# Mutation walkthrough: a minibinder against a Clostridium helix-turn-helix protein

Target, a DNA-binding helix-turn-helix protein from Clostridium: MEILTLGEKIKRRRKELDMTLKDLAADRITPGQISLVESGRSNPSMDLLEYLAGALKTSTEYLMESEETQAEKICMYYEQMAEAYILTEDYITAEKYIENAMFYAEKYNLEYRKAKNLHLRATIHKRKR

Starting binder, an 81-residue minibinder: QSEEEKFKEEVKEVLKEIIGILEILFNDDPDEEPSPFLSPSIIEEALPFPANSNPEEQSKIFDAIIEILSAIIDILKLLEQ

Backbone model:
């Protein structure tokens, strides 16, 4: 799963549907305005976002999900994999998943995820003794 | 060998199978550097993922996978107490 900005989600979905900027803009706005939204240079209004979600056959909920929320989900996946490997006693692999989780937690400044992963490391060291 | 220990080992084996499938699905190699992307490889026989899923469908499937893993892990933690 990739972490995408609002503009990147719009662009990716437009291309998946084989739409040009003009196709997406239709009679609602200009192709130039769509380009500014896709590049992150313009923030769409809620009304425009609702239009775009409908035209792109997606939800405003998906489009609005922040990069931080997406990163948190990736961290949680890596944490779950680390816990799974701890419970199955593969501590070498568990540590590698913790490193992956910490990469995203540090990059996106996710303090709770950092603390969780430090706790997972401590759990590994307790189990290895 | 208690009945509880036998069940716990069976749940552990199921968990190992699931995490192995997820690593194949997400093309995730724990020996490599952290990546900003998780890209599922489509192995329809391994999991019921739709081929060529768009990012929104992948996100929903990813959310469901996190919930399933959390549930299995919670069961194992409860058994270990």

Every structure and every change in binding described here was computed, not measured.

## Candidate 1: E56→Q/I73→S

With E56→Q/I73→S made to the starting binder, the first running best, binding to the target was predicted to be essentially untouched, so the running best stayed as it was. Both positions are on the binder's third helix. E56 had hydrogen-bonded to the target's T58 and rested on its Y62; Q56 only grazed T58 and S59. I73 had lain against the target's Q80, E83 and L87, while the small, polar S73 kept only loose proximity there. A new salt bridge from the binder's K12 to the target's E89 may have made up for some of this.

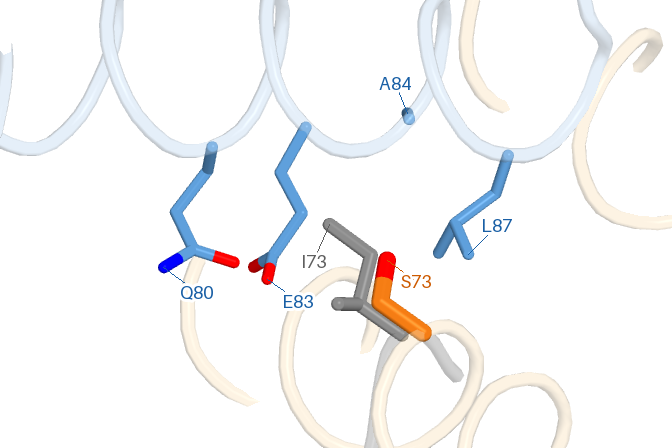
I73→S with the old side chain in gray, the new one in orange, and the target's Q80, E83, A84 and L87 in blue. Only one of the repeated predictions is pictured each time, with dashes for its possible hydrogen bonds; the discussion ignores those that don't recur across predictions.

## Candidate 2: N54→S/E56→S

Incorporating N54→S/E56→S was predicted not to alter affinity, and neither mutation was kept. N54, in the loop just before the third helix, had been only loosely near the target's R13 and E16; S54 was just as loosely placed by R13 and K57. At the start of that helix, S56 gave up the hydrogen bond to the target's T58 but still touched Y62. The binder's P55 also gained contact with R13, so the shorter side chains were probably tolerated because the surroundings stayed engaged.

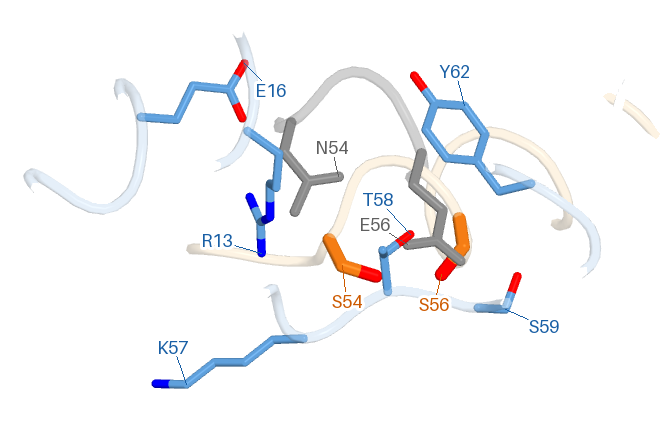
N54→S and E56→S beside the target's R13, E16, K57, T58, S59 and Y62.

## Candidate 3: E33→Q/F37→N

Were E33→Q/F37→N made, recognition of the target was predicted to continue unaltered; the running best was unchanged. Both residues are in the long loop after the binder's first helix. E33 had merely skimmed the target's N100, and Q33 had no lasting contact. F37 had sat against the target's E2, with its backbone hydrogen-bonded to Y104; N37 lost both. The neighboring P34 and S35 also let go of the target. The contacts do not explain why so much loss cost nothing, though this stretch of loop may contribute little.

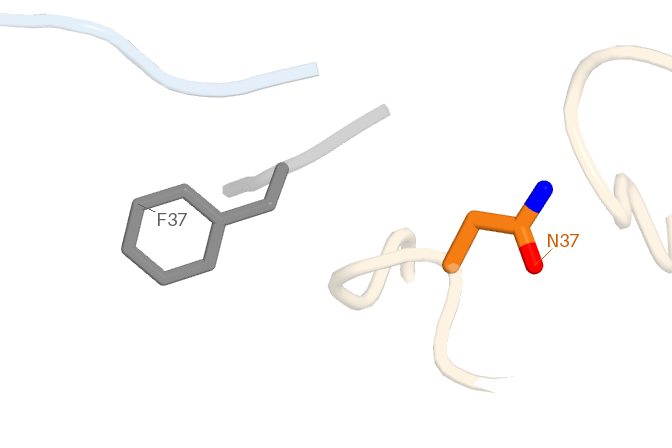
F37→N, with the old binder laid onto the new pose; no target residue is close enough to be drawn.

## Candidate 4: S59→Y

Under S59→Y, the predicted affinity of this binder did not move, and the mutation was dropped. S59, on the third helix, had only brushed the target's M1, Y62, E65 and K73. The much larger Y59 settled against M1 and Y62, a reasonable match for an aromatic side chain. The added contact brought no predicted gain, perhaps because it lay at the margin of the interface.

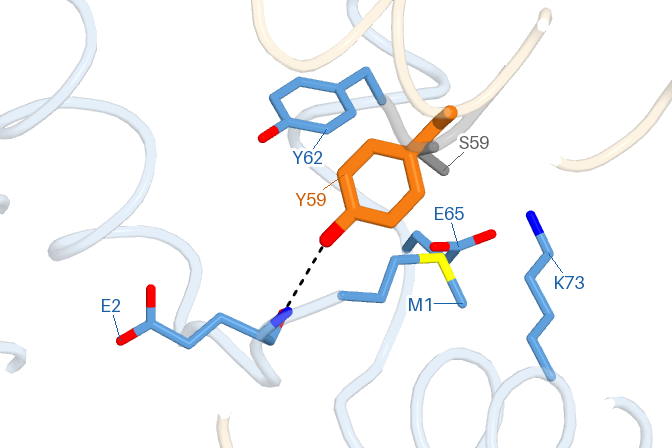
S59→Y with the target's M1, E2, Y62, E65 and K73.

## Candidate 5: K12→W/E56→K

The predicted annotation for K12→W/E56→K was a far worse binder, and the running best stood. K12, on the first helix, had been loosely near the target's L87, T88 and E89. E56, on the third, had hydrogen-bonded to T58 and touched Y62. The variant could not be placed on the target with any reliability, so there are no new contacts to interpret. One mutation removed a positive charge near the acidic E89 and the other reversed a charge by T58; either or both could be to blame.

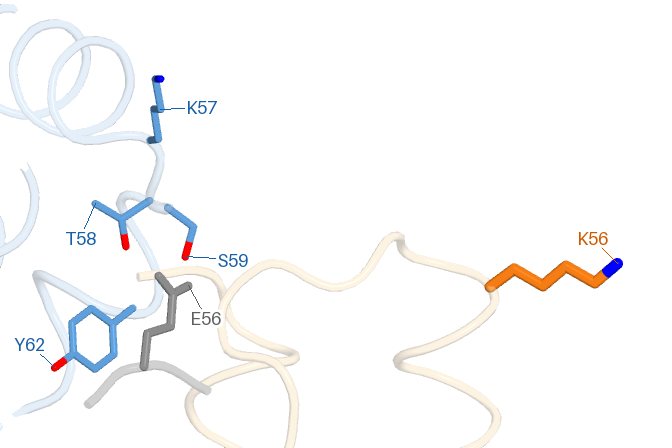
E56→K, with the variant laid onto the earlier design's pose, near the target's K57, T58, S59 and Y62.

## Candidate 6: E23→R/P30→A

Upon E23→R/P30→A, the complex with the target was predicted to form as readily as before, and the running best was retained. E23, on the first helix, had touched the target's M81, Y85 and Y97 and hydrogen-bonded to both tyrosines. R23 kept those two hydrogen bonds and the contact with M81. In the following loop, A30 still met K96 and Y97 but lost P30's contact with T93. Tyrosine can hydrogen-bond with either an acidic or a basic partner, which probably explains the tolerance at position 23.

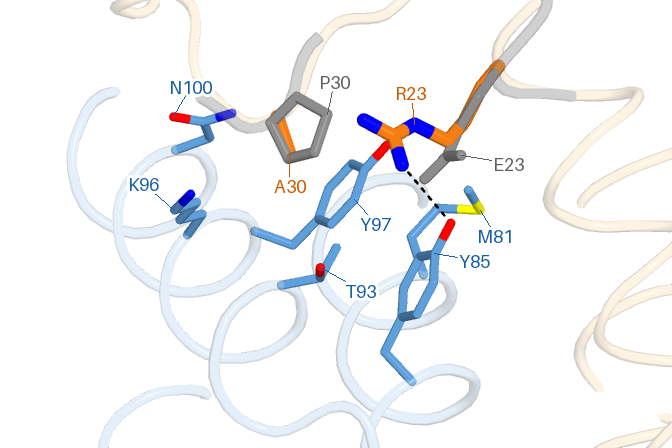
E23→R and P30→A near the target's M81, Y85, T93, K96, Y97 and N100.

## Candidate 7: E3→K

If E3→K were made, binding to the target would probably be untouched, according to the prediction; the mutation was not carried forward. Position 3 is near the start of the first helix, and neither the glutamate nor the lysine had a lasting contact with the target. Small rearrangements appeared elsewhere: the binder's P55 met R13, while E56 exchanged its hydrogen bond to T58 for contact with S59. A charge swap this far from the target probably had little to act on.

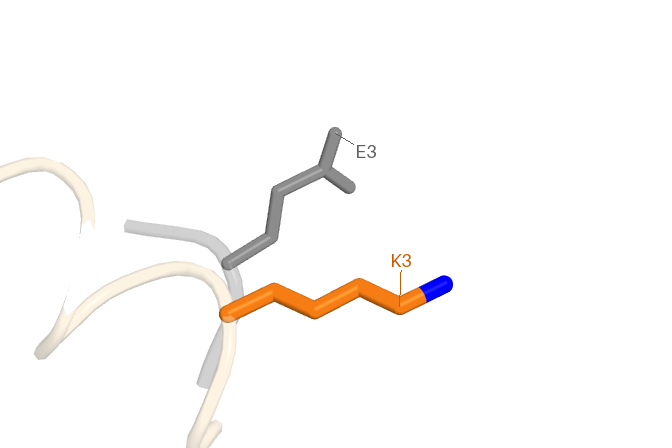
E3→K; no target residue is close enough to be drawn.

## Candidate 8: P30→I/S35→L

Incorporating P30→I/S35→L was predicted to leave affinity unaltered, so the running best remained. Both are loop positions. I30 kept P30's contacts with the target's K96 and Y97 but not the one with T93. S35 had offered a backbone hydrogen bond to the target's Y104, and L35 had no steady contact at all. The binder's P34 also came away from N100 and F103. Position 30 probably accepts different nonpolar side chains because the surface of Y97 stays covered.

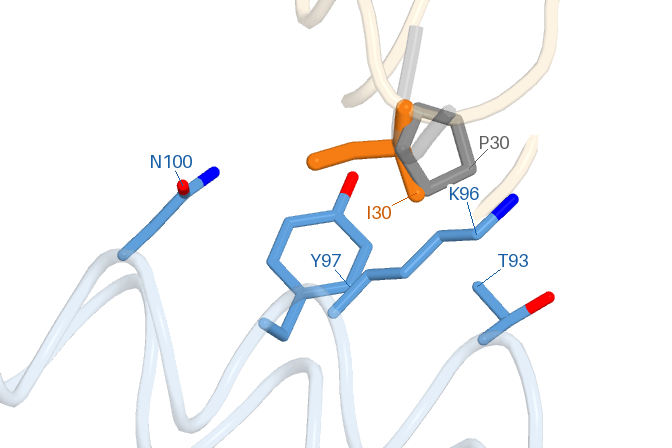
P30→I near the target's T93, K96, Y97 and N100.

## Candidate 9: P55→A/L76→Y

Were P55→A/L76→Y made, recognition of the target was predicted to continue as before, and the running best did not change. Both positions are on the third helix, at opposite ends. P55 had sat against the target's E16; the smaller A55 only grazed R12, E16 and Y62. At position 76, tyrosine held the same contact with the target's L87 that leucine had made. Y76 is still largely hydrophobic, which probably let it stand in for leucine.

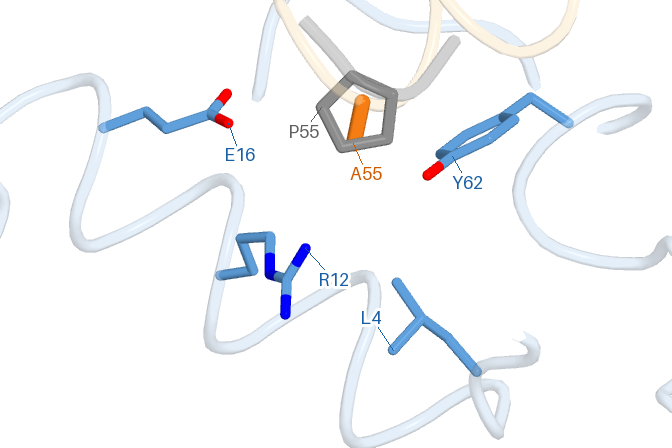
P55→A with the target's L4, R12, E16 and Y62.

## Candidate 10: P34→A/F37→Y

Under P34→A/F37→Y, the affinity was predicted not to move, and neither loop mutation was adopted. P34 had touched the target's N100 and F103; A34 kept N100 and met Y104 instead of F103. Y37 stayed against the target's E2, as F37 had, but lost the backbone hydrogen bond to Y104. Nearby, the binder's P36 took over a backbone link to M1 that L38 had held. The loop probably absorbed the changes by trading one modest contact for another.

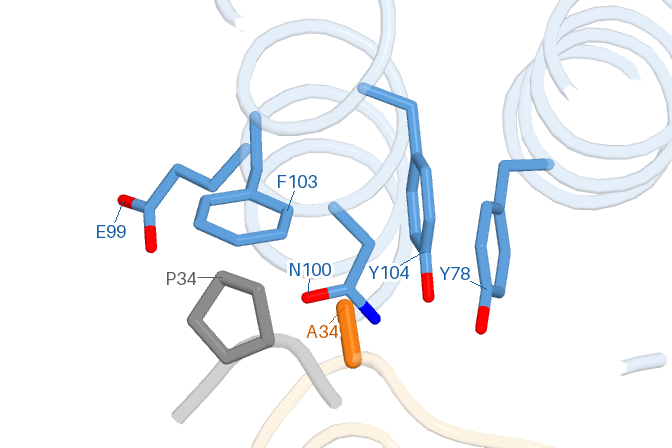
P34→A with the target's Y78, E99, N100, F103 and Y104.

## Candidate 11: N54→W

The predicted annotation for N54→W was a neutral change, and the running best was kept. In the loop ahead of the third helix, N54 had been only loosely near the target's R13 and E16. Despite its size, W54 did no more than graze R13. The adjacent E56 lost its hydrogen bond to T58 and its contact with Y62. A large aromatic side chain probably gains little where it finds no surface to cover.

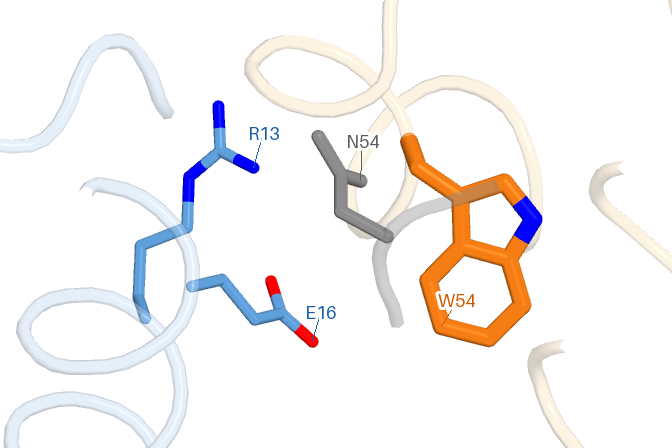
N54→W with the target's R13 and E16.

## Candidate 12: P36→G

Upon P36→G, the complex was predicted to form just as readily, and the running best carried on without it. P36 is in the loop, where its backbone hydrogen-bonded to the target's Y104. G36 kept that bond, while the neighboring S35 lost its own backbone bond to the same tyrosine. Since the contact at position 36 came from the backbone, removing the side chain probably mattered little.

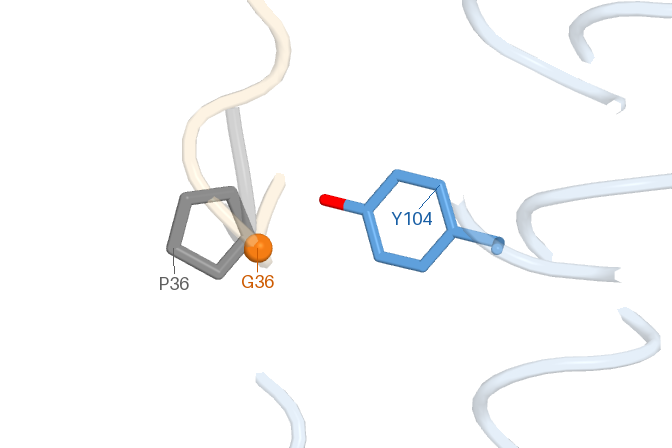
P36→G with the target's Y104.

## Candidate 13: N54→S/I66→M

With N54→S/I66→M made, binding was predicted to be improved, by a plain margin, and the pair became the new running best. S54 remained only loosely near the target, by R13 and K57. I66, midway along the third helix, had touched the target's K73 and Y77; M66 kept Y77 and exchanged K73 for Q80. The binder's L15, F26 and P55 gained contacts with T88, M1 and R13, although E56 lost its hold on T58 and Y62. Methionine's longer, flexible side chain may suit this site, but the two mutations were not separated.

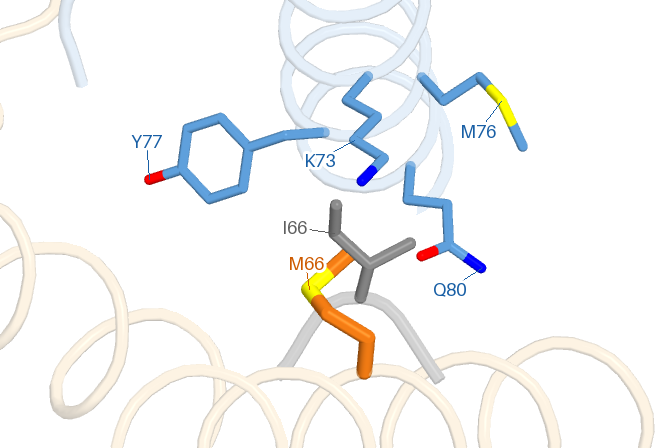
I66→M with the target's K73, M76, Y77 and Q80.

## Candidate 14: E23→A/D28→S

Incorporating E23→A/D28→S was predicted to boost affinity, again plainly, and both mutations joined the running best. On the first helix, A23 gave up E23's hydrogen bonds to the target's Y85 and Y97 and only skimmed the surface. In the loop just beyond, S28 kept D28's hydrogen bonds to Y77 and Y97 and added one from its backbone to Y97. Serine may serve these tyrosines as well as aspartate did without bringing a negative charge, but the pair's gain cannot be assigned to either mutation.

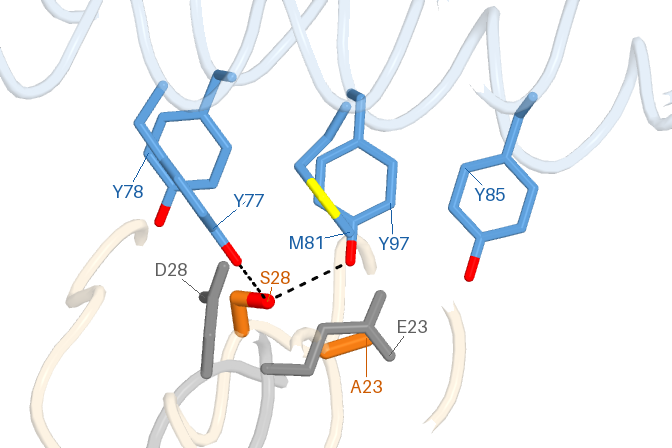
E23→A and D28→S with the target's Y77, Y78, M81, Y85 and Y97.

## Candidate 15: K16→M/A23→V

Were K16→M/A23→V made, recognition of the target was predicted to continue unaltered, so the running best held. Both positions are on the first helix. K16 had touched only the target's T88; M16 spread across A84, Y85 and T88. V23 made firmer contact with M81 than A23 had. Against that, the binder's K12 left T88, and S28 lost its side-chain hydrogen bond to Y97. The added hydrophobic contact was probably offset by those losses.

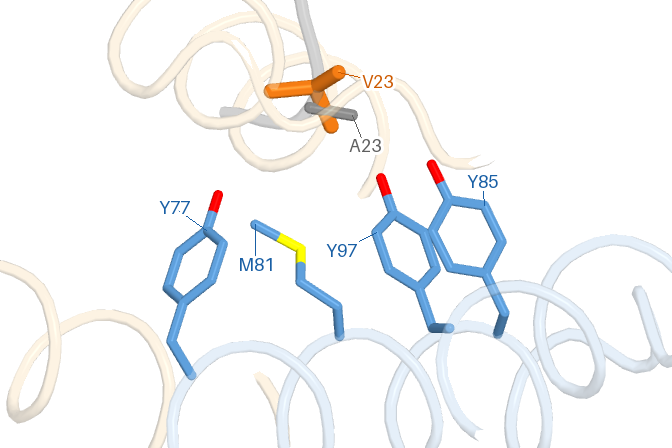
A23→V with the target's Y77, M81, Y85 and Y97.

## Candidate 16: F62→Q

Under F62→Q, the affinity was predicted to move plainly upward, and the mutation was carried forward. F62, on the third helix, had rested against the target's M1, K73 and Y77, whereas Q62 had no lasting contact. Over on the first helix, the binder's K16 gained a salt bridge with D90 and contact with Y85. Those gains may have helped, but the contacts do not clearly explain why losing an aromatic side chain was favorable.

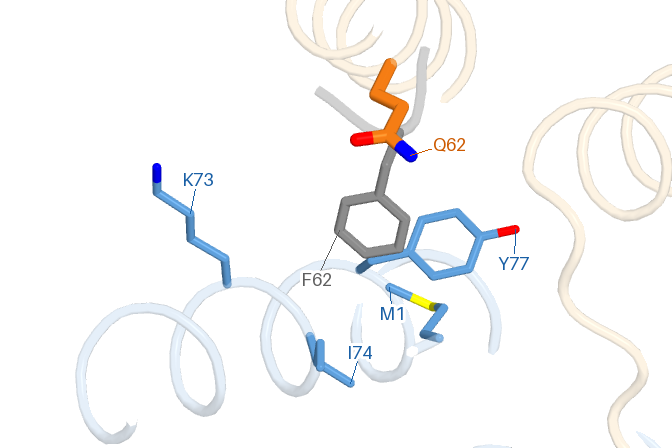
F62→Q with the target's M1, K73, I74 and Y77.

## Candidate 17: A23→E

The predicted annotation for A23→E, which restored the starting residue, was a neutral change; the running best kept A23. E23 regained contact with the target's M81 and Y97 and hydrogen bonds to Y85 and Y97. The binder also shifted on the target, and K16 lost its salt bridge with D90 and its contact with Y85. The recovered hydrogen bonds were probably balanced by the lost ones. In this background, then, alanine held no predicted advantage over glutamate.

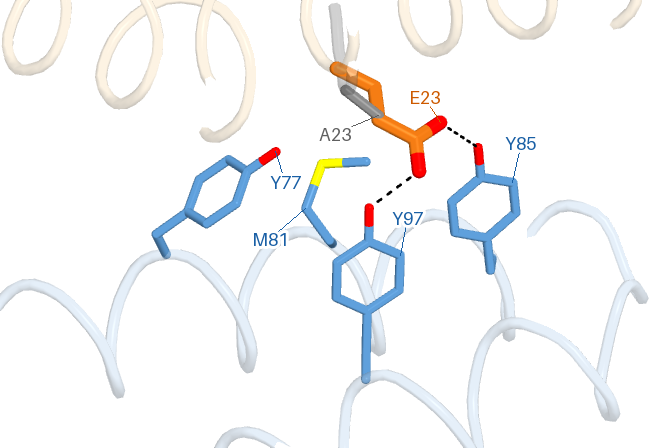
A23→E with the target's Y77, M81, Y85 and Y97.

## Candidate 18: P55→A

Upon P55→A, the complex was predicted to form as readily as before, and P55 was kept. At the start of the third helix, P55 had touched the target's R13, T58 and Y62; A55 only grazed E16 and Y62. The binder's S53 lost a backbone hydrogen bond to R13, while E56 gained contact with Y62. That fresh contact may have compensated for the smaller side chain.

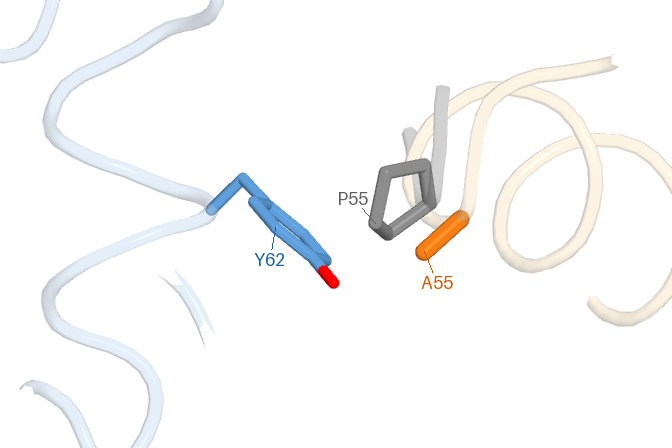
P55→A, with the old binder laid onto the new pose, near the target's Y62.

## The overall best

The best design was the one reached with F62→Q. It carries E23→A, D28→S, N54→S, F62→Q and I66→M, and was predicted to bind far better than the starting binder, in a pose modelled with confidence.

Final binder: QSEEEKFKEEVKEVLKEIIGILAILFNSDPDEEPSPFLSPSIIEEALPFPANSSPEEQSKIQDAIMEILSAIIDILKLLEQ

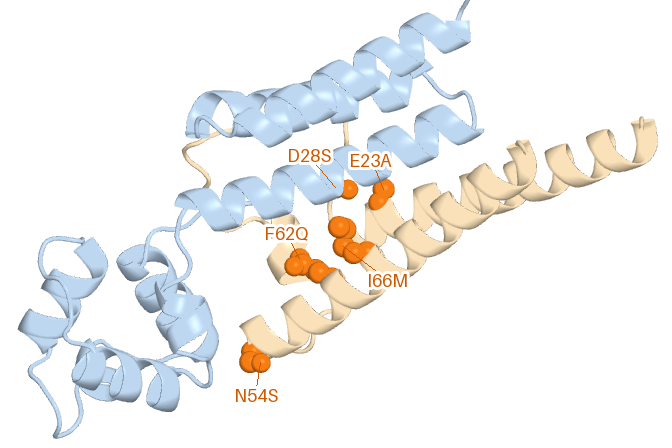
The whole final complex, with the target in pale blue, the binder in pale orange, and the side chains that differ from the start as orange spheres.

## What this target wants from a binder

The predictions favor a two-helix grip joined by a loop. On the first helix, I19 and F26 supply hydrophobic contact to the target's M81, A84, Y85, M1 and Y77, while K12 and K16 suit the acidic E89 and D90. K16 is not strictly required, since methionine was tolerated there alongside A23→V.

On the third helix, M66, L69, I73 and L76 line up along the target's Y77, Q80, E83 and L87. Position 66 favors a flexible hydrophobic side chain, though its support came paired with N54→S. Position 76 accepted tyrosine, and even I73→S was neutral, each in a pair. K77 and E80 face the target's E83 and R127 with matching opposite charges, but neither was tested by mutation.

In the loop, a small polar residue at 28 is favored beside Y77 and Y97, again with the doubt of a paired change. Position 30 needs only a modest nonpolar side chain, and D31 pairs with K96.

Position 23 took several kinds of side chain with little consequence, and 62 did better with glutamine than with phenylalanine. The clearest thing to avoid is K12→W together with E56→K. Glutamine and serine at 56 were neutral within their pairs, so losing that acid seems tolerable; reversing its charge, or losing the lysine at 12, is the greater risk. Finally, extra bulk at the margins, as in S59→Y and N54→W, earned nothing in these predictions.